The target is a tail assembly chaperone, or one domain of it: MAKAQLFTLDPKPTFKLPIEIPRPGENEPGKMTFTVRHRPIDEFSQTMQDTERKLSEYDDNDPDGFNVMVEAIMHVAEGWNLPDEFNAENVRRLVVNYPRAFGVFHTSYYLELMGLREKN

The starting design is a 67-residue minibinder: MPWDKLSEKEKKKAIAIVEKAVEKGKSFEEAEEELEKYNVKLNYNSKVFLYIKTVEKVEKRKRRKKQ

Predicted complex (target, then binder):
């Protein structure tokens, strides 16, 4: 076992982001883990502003908005622990079948970057 | 209802509700419940963006007070 690494100014390029997604008709959430890029916080804040602007035209269920959601997720995520291949088509399946996935992903990611992600 | 379709009065109400929730350390889901409790008609995606912006605002305020 290697010793704990010293703090550096160069973060690891990626980290694991476990999330829990509410499943319709189920009492327990679906658990999954993304592999996400470490985006600088100012870059992520700008990306969220841009995503908000693009989605402002669409209601949550508008098919044209799903492509914007997929783009936003794939800007940050580069993989997951699901058996399905990580690609735009399958990310779209996720956000279409689980409407809360977009929000859970982005709020969890932001809180992780800010060091604010609590147990509860 | 998307954020841009809220009146300015409704926007101020939504901001105040979410700020209070975030200051108390409430989760996104708890902040959503507060918005629903006070009958704020905001779609899911807009609530996500409002929450993220509010966390940023509150955390910046905390840093200024510590300095």
């Amino acid at each position: 076992m290697a010793k704990a690494q010293l703090f550096t100014l160069d973060p690891k390029p990626t980290f694991k982001l476990p999330i829990e997604i509410p499943r319709p008709g189920e009492n327990e959430p679906g658990k999954m883990t993304f592999t996400v890029r470490h985006r600088p916080i100012d870059e992520f804040s700008q990306t969220m502003q841009d995503t908000e602007r693009k989605l402002s035209e669409y209601d949550d269920n508008d098919p044209d908005g799903f492509n914007v959601m997929v783009e936003a997720i794939m800007h940050v995520a580069e993989g997951w622990n699901l058996p399905d291949e990580f690609n735009a088509e399958n990310v779209r399946r996720l956000v279409v079948n689980y409407p809360r996935a977009f929000g859970v992903f982005h709020t969890s990611y932001y809180l992780e970057l800010m060091g604010l992600r609590e147990k509860n | 209802m998307p954020w841009d379709k809220l009146s300015e009065k409704e926007k101020k109400k939504a901001i105040a509700i979410v700020e209070k929730a975030v200051e108390k350390g409430k989760s996104f889901e708890e902040a959503e419940e507060e918005l629903e409790k006070y009958n704020v008609k905001l779609n899911y995606n807009s609530k996500v963006f409002l929450y993220i912006k509010t966390v940023e605002k509150v955390e910046k305020r905390k840093r200024r007070k510590k300095q």

The site is mostly helical. One side includes target Met48, Glu52 and Leu55, with Asp60 in a nearby loop, and the other runs from target Arg100 to Leu116. The binder meets it mainly through helix 3, with support from helix 2. All structures and binding effects described here are computed predictions, not experimental findings.

## Trial 1: Binder positions 1, 29 and 43

As a result of Met1Ser, Glu29Val and Asn43Leu, predicted affinity decreases. Positions 1 and 29 make little or no contact, and loop residue 43 stays against target Asp60. However, binder Asn45 loses its side-chain hydrogen bond to Asp60, and binder Phe49 leaves target Met48 and Phe102, so the cost may be indirect. The starting design remains the current lead.

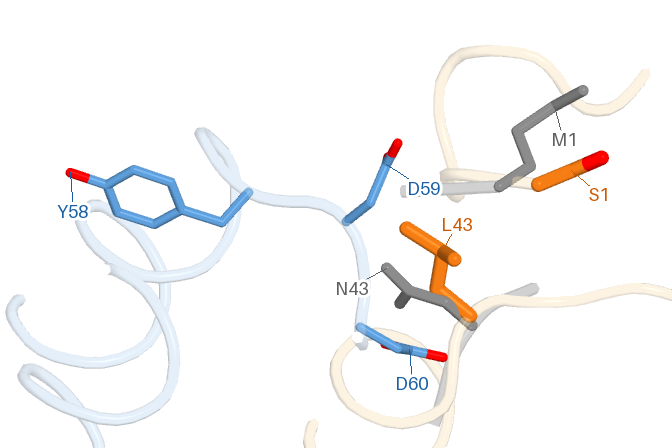
Asn43Leu and Met1Ser with target Tyr58, Asp59 and Asp60, showing old side chains in gray, new ones in orange and target residues in blue. The close-ups each come from a single predicted structure, whose polar contacts are dashed; the description keeps to bonds found in a majority of the models.

## Trial 2: Binder positions 43, 53 and 59

Carrying Asn43Ala, Lys53His and Glu59Tyr, the binder is predicted to bind worse than the current lead. Ala43 only grazes target Asp60, and His53 makes a hydrogen bond to target Glu52 where lysine made a salt bridge. Either loss could matter. Tyr59 keeps the contacts with target Met114 and Leu116.

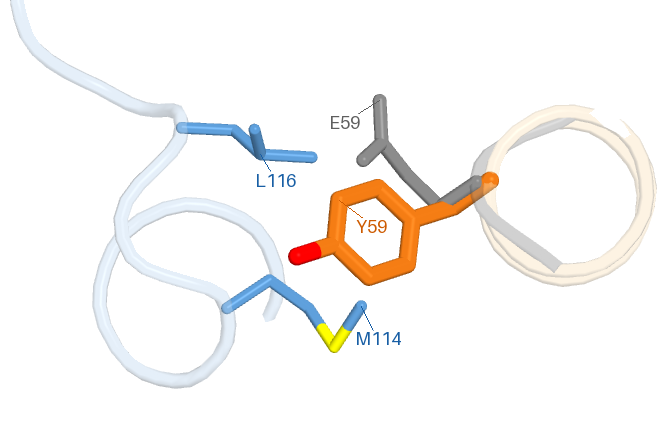
Glu59Tyr with target Met114 and Leu116.

## Trial 3: Binder positions 52, 56 and 63

Per the model, Ile52Gln, Glu56Thr and Arg63Ala probably impair recognition of the target. Gln52 gains hydrogen bonds to target His106 and Thr107, and Thr56 to target Tyr110, while position 63 stays unengaged. These bonds may not repay the cost of burying a polar amide where isoleucine sat.

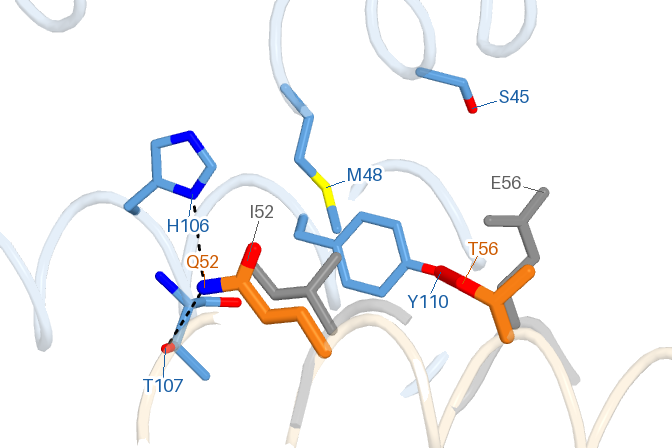
Ile52Gln and Glu56Thr with target Met48, His106, Thr107 and Tyr110.

## Trial 4: Binder positions 38, 39 and 56

Under Tyr38His, Asn39Lys and Glu56Lys, modelled binding is essentially unaffected. Positions 38 and 39 make no lasting contact, and residue 56 only brushes target Ser45 and Tyr110 with either charge. The edits are not kept.

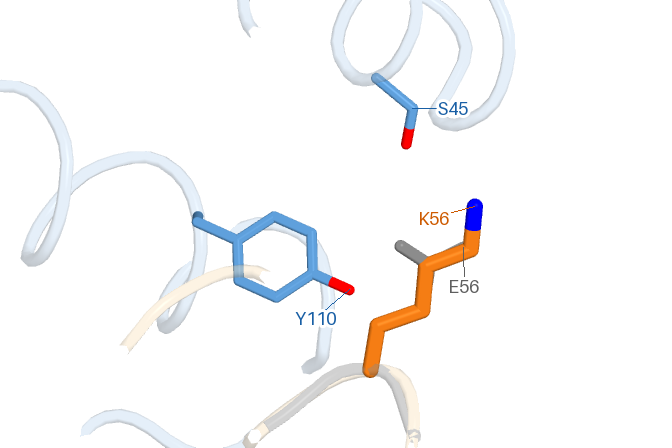
Glu56Lys with target Ser45 and Tyr110.

## Trial 5: Binder positions 43 and 49

As a result of Asn43Leu and Phe49Met, predicted affinity falls sharply. Beforehand, binder Asn43 rests on target Asp60, and binder Phe49 spans target Met48, Thr51, Glu52, Leu55 and Phe102. The variant cannot be placed reliably on the target, so contacts cannot explain the loss or assign it to either edit.

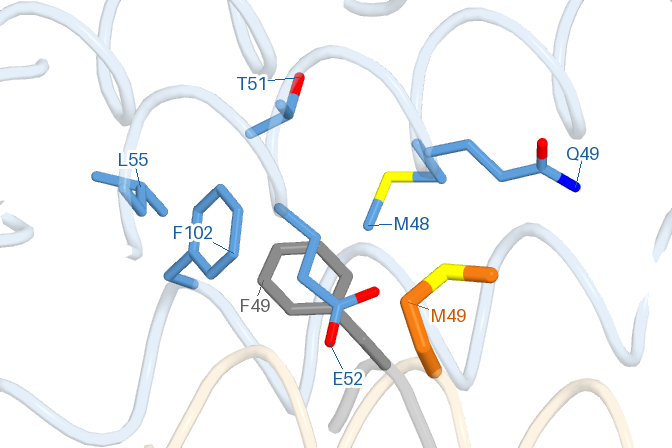
Phe49Met with target Met48, Thr51, Glu52, Leu55 and Phe102.

## Trial 6: Binder positions 44, 45 and 52

Carrying Tyr44Glu, Asn45Ile and Ile52Met, the binder is expected to bind better than the current lead. The pose shifts, and positions 44 and 45, early in helix 3, give up their hydrogen bonds to target Asp60. Glu44 bonds to the backbone of target Gly103, Ile45 lies against target Glu52, Leu55 and Phe102, and Met52 retains only target Tyr110. Helix 2 gains contact with target Pro22, Gly103 and Val104. The new nonpolar contacts plausibly outweigh the lost bonds. All three edits are carried forward.

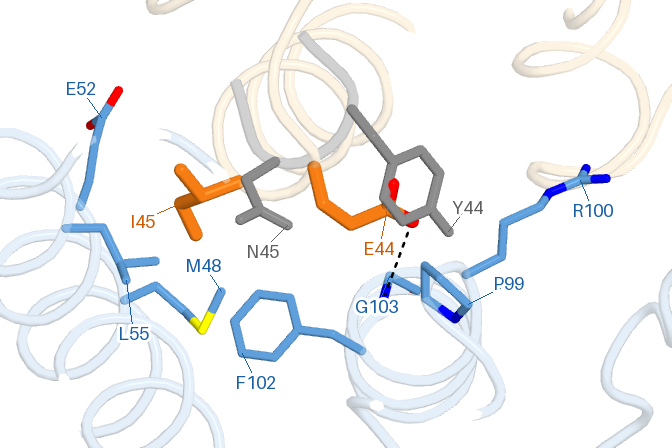
Tyr44Glu and Asn45Ile with target Glu52, Leu55, Arg100, Phe102 and Gly103.

## Trial 7: Binder positions 10, 44 and 45

Per the model, Glu10Gln, Glu44Tyr and Ile45Asn probably weaken recognition. The pose shifts again, restoring the bonds to target Asp60 and undoing the helix 2 gains. Since binder Met52 stays and position 10 is off the interface, the Glu44 and Ile45 pair likely contributed to the preceding improvement.

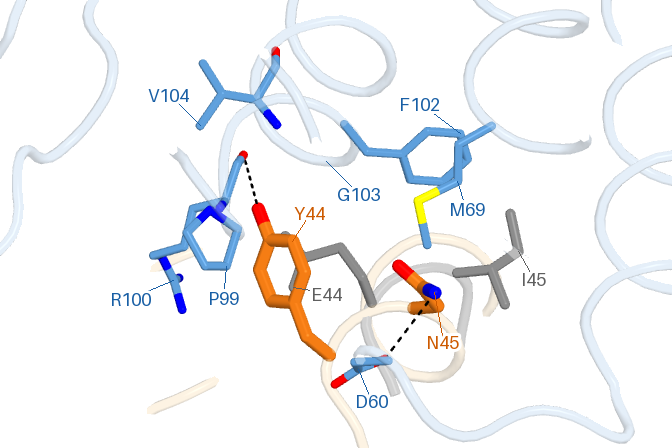
Glu44Tyr and Ile45Asn with target Asp60, Arg100, Phe102 and Gly103.

## Trial 8: Binder positions 32 and 56

Under Glu32Asp and Glu56Lys, predicted binding is far worse. The shorter Asp32 trades packing against target Arg100 for a salt bridge, while residue 56 still only skims target Tyr110. These small changes do not explain so large a drop.

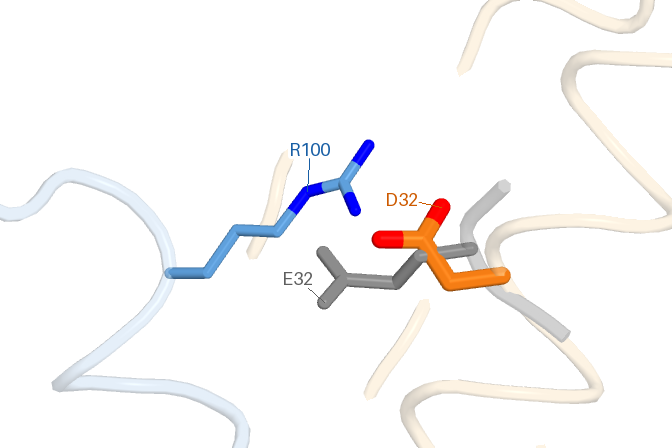
Glu32Asp with target Arg100.

## Trial 9: Binder positions 29, 32 and 59

As a result of Glu29Gly, Glu32Phe and Glu59Gln, computed affinity decreases. Gly29 makes a backbone hydrogen bond to target Arg100 but has no side chain to cover target Pro22 and Val104. Phe32 loses contact with Arg100, while Gln59 stays on target Leu116. Thinner packing along helix 2 is a likely cause.

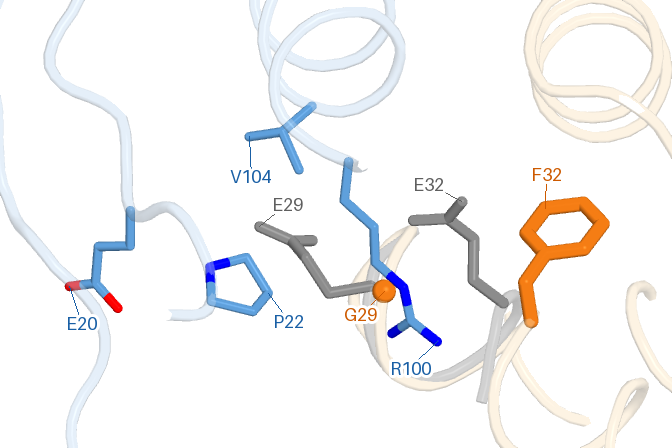
Glu29Gly and Glu32Phe with target Pro22, Arg100 and Val104.

## Trial 10: Binder positions 1 and 33

Carrying Met1Ser and Glu33Asp, the binder is predicted to bind better than the current lead. Asp33 preserves a salt bridge from helix 2 to target Arg100, and Ser1 drops a marginal contact with target Asp60. The contacts offer no clear reason for the gain. Both edits are kept.

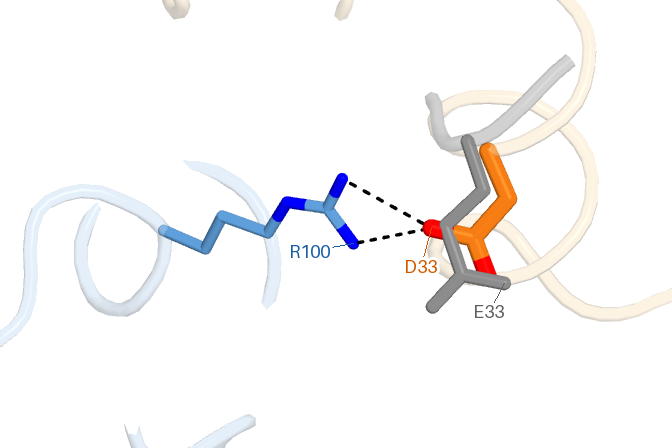
Glu33Asp with target Arg100.

## Trial 11: Binder positions 45 and 49

Per the model, Ile45Lys and Phe49Lys probably impair recognition severely. Lys49 forms a salt bridge with target Glu52 but leaves target Met48 and Gln49, and Lys45 loses target Phe102. Charge pairing seems a poor substitute for covering this largely hydrophobic patch.

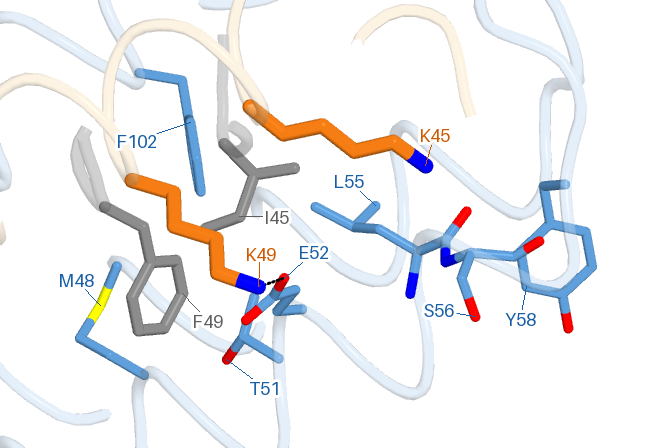
Ile45Lys and Phe49Lys with target Met48, Glu52, Leu55 and Phe102.

## Trial 12: Binder positions 33, 44 and 52

Under Asp33Glu, Glu44Asp and Met52Pro, modelled binding is much worse. The binder shifts, Glu33 disengages from target Arg100, and Asp44 sits near the like charge of target Asp60. Pro52 still meets target Tyr110 but, lacking a backbone amide hydrogen, may distort helix 3.

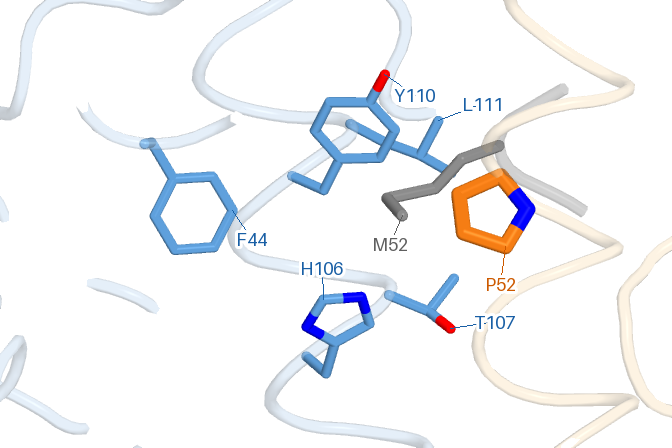
Met52Pro with target Phe44, His106, Thr107 and Tyr110.

## Trial 13: Binder positions 28, 43 and 55

As a result of Phe28His, Asn43Arg and Val55Phe, predicted affinity drops steeply. His28 gains a hydrogen bond to target Ser108, and Arg43 a salt bridge to target Asp60. Yet His28 leaves target Gly103, and the bulky Phe55 exchanges target Tyr110 for Leu111 and Leu116. Disturbed packing may outweigh the polar gains.

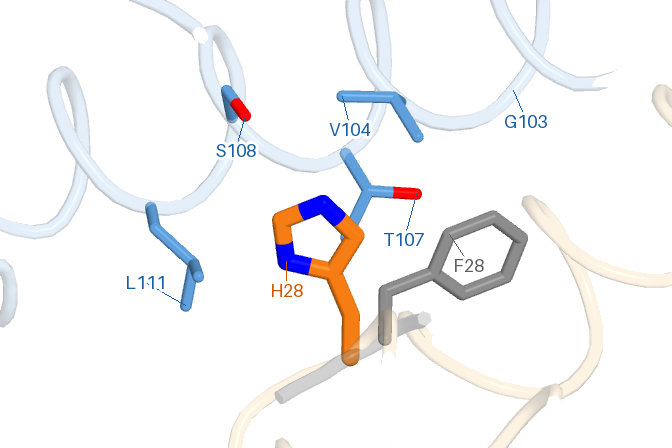
Phe28His with target Gly103, Val104, Thr107 and Ser108.

## Trial 14: Binder positions 28 and 45

Carrying Phe28Leu and Ile45Ser, the binder is expected to bind worse than the current lead. Leu28 no longer reaches target Val104, and the small, polar Ser45 gives up close contact with target Glu52, Leu55 and Phe102. Both edits probably bury less nonpolar surface.

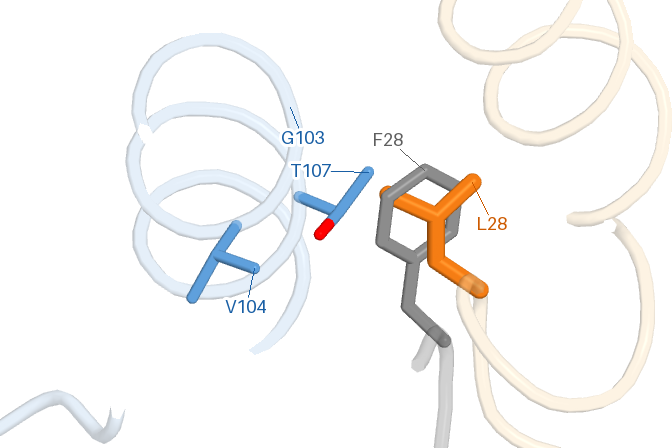
Phe28Leu with target Gly103, Val104 and Thr107.

## Trial 15: Binder positions 55 and 59

Per the model, Val55Gly and Glu59Gln probably weaken recognition greatly. Gln59 keeps target Leu116, whereas Gly55 scarcely reaches target Tyr110, on which valine rested. Glycine may also loosen helix 3.

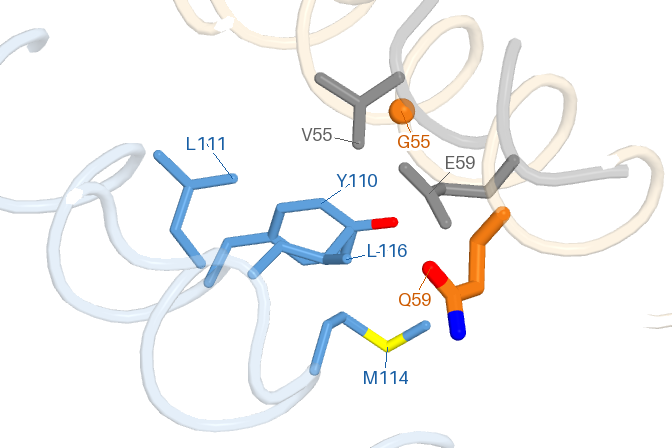
Val55Gly and Glu59Gln with target Tyr110 and Leu116.

## Trial 16: Binder positions 43 and 44

Under Asn43Ile and Glu44Asp, computed binding is far worse. Residue 43 remains peripheral. Asp44 touches target Phe102 but loses target Arg100 and the hydrogen bond to the target Gly103 backbone, suggesting that aspartate is too short here.

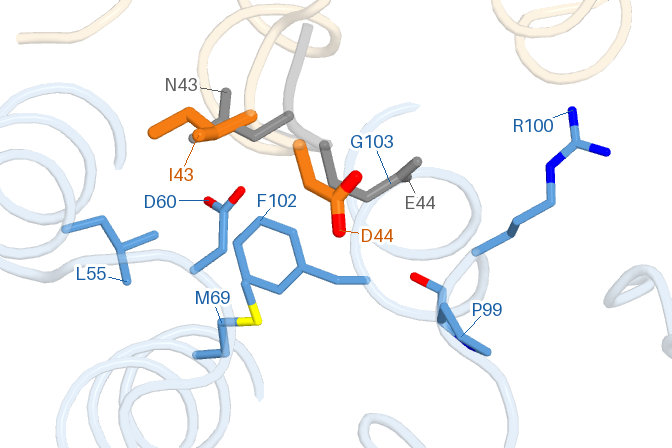
Glu44Asp and Asn43Ile with target Asp60, Arg100, Phe102 and Gly103.

## Trial 17: Binder positions 29 and 49

As a result of Glu29Val and Phe49Met, predicted affinity increases. Val29 stays on target Pro22 and adds a backbone hydrogen bond to target Arg100. Met49 retains target Met48, Gln49 and Glu52, and binder Glu44 and Met52 gain packing. Both edits appeared earlier in poorer variants alongside Asn43Leu, so their value may depend on the pose or the accompanying edits. Both are carried forward.

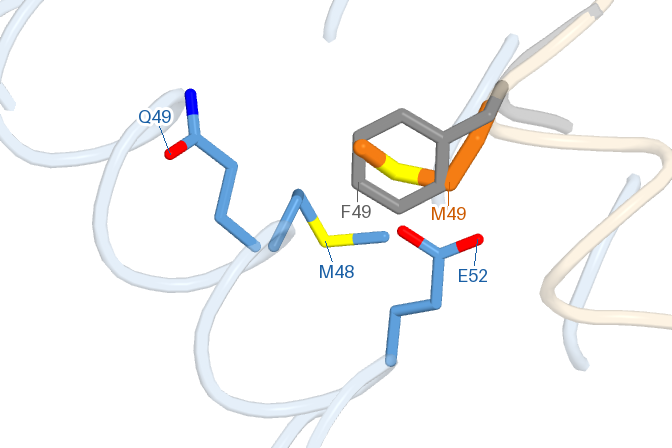
Phe49Met with target Met48, Gln49 and Glu52.

## Trial 18: Binder positions 32, 45 and 63

Carrying Glu32Asp, Ile45Trp and Arg63Lys, the binder is predicted to bind far worse than the current lead. Trp45 extends to target Met48 and Thr51 but may crowd the interface. Asp32 keeps the salt bridge to target Arg100 without the packing, echoing trial 8. Position 63 remains out of contact.

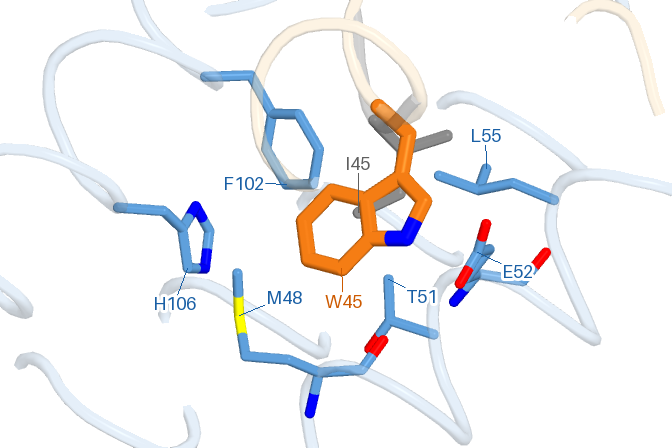
Ile45Trp with target Met48, Thr51, Glu52, Leu55 and Phe102.

## Trial 19: Binder positions 48 and 52

Per the model, Val48Asn and Met52Ile probably impair recognition severely. Asn48 forms hydrogen bonds with target Gly103, His106 and Thr107, but binder Glu44 and Ile45 lose target Phe102, and Ile52 falls short of target Phe44. Burying a polar group and shortening the reach at position 52 may both contribute.

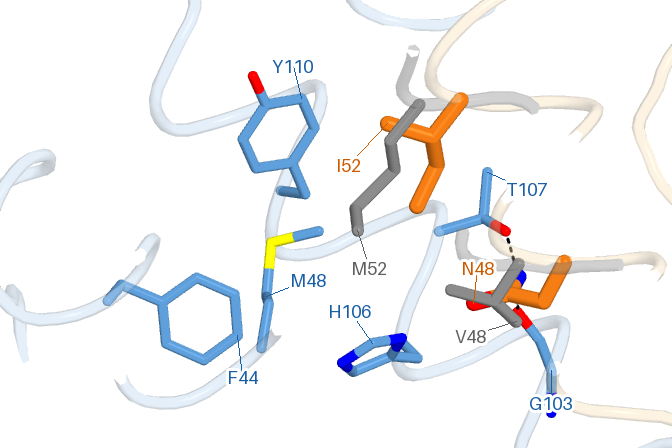
Val48Asn and Met52Ile with target Phe44, Gly103, His106, Thr107 and Tyr110.

## Final design

The best design is that of trial 17, predicted to bind far better than the start. It carries Met1Ser, Glu29Val, Glu33Asp, Tyr44Glu, Asn45Ile, Phe49Met and Ile52Met.

Final sequence: SPWDKLSEKEKKKAIAIVEKAVEKGKSFVEAEDELEKYNVKLNEISKVMLYMKTVEKVEKRKRRKKQ

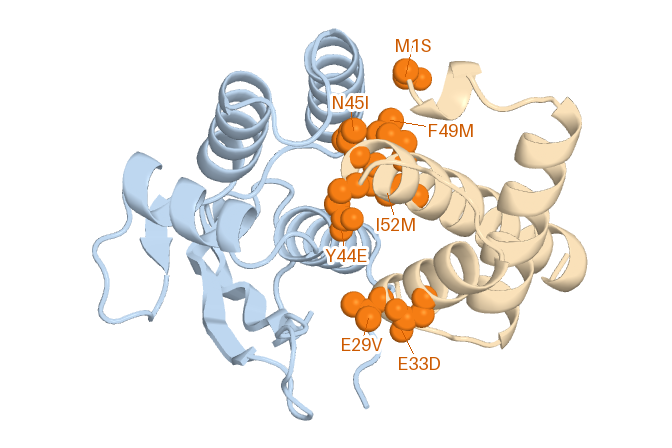
The final complex, with the target in pale blue, the binder in pale orange and side chains that differ from the start as orange spheres.

Because every trial combines edits, preferences at single positions are inferences. The predictions favor a nonpolar helix 3 face of moderately sized side chains: binder Ile45 on target Leu55 and Phe102, Val48 on target Gly103 and Thr107, Met49 and Met52 around target Met48, and Val55 on target Tyr110. Binder Tyr51 covers target Thr107 and Leu111, and binder Glu44 reaches the target Gly103 backbone. On helix 2, they favor Phe28 over target Gly103 and Val104, Val29 beside target Pro22, and the acidic Glu32 and Asp33 at target Arg100.

The predictions disfavor aspartate at binder positions 32 and 44, polar or charged residues on the nonpolar face, large aromatics at 45 and 55, and proline or glycine within helix 3. Added hydrogen bonds and salt bridges generally do not appear to compensate for lost packing.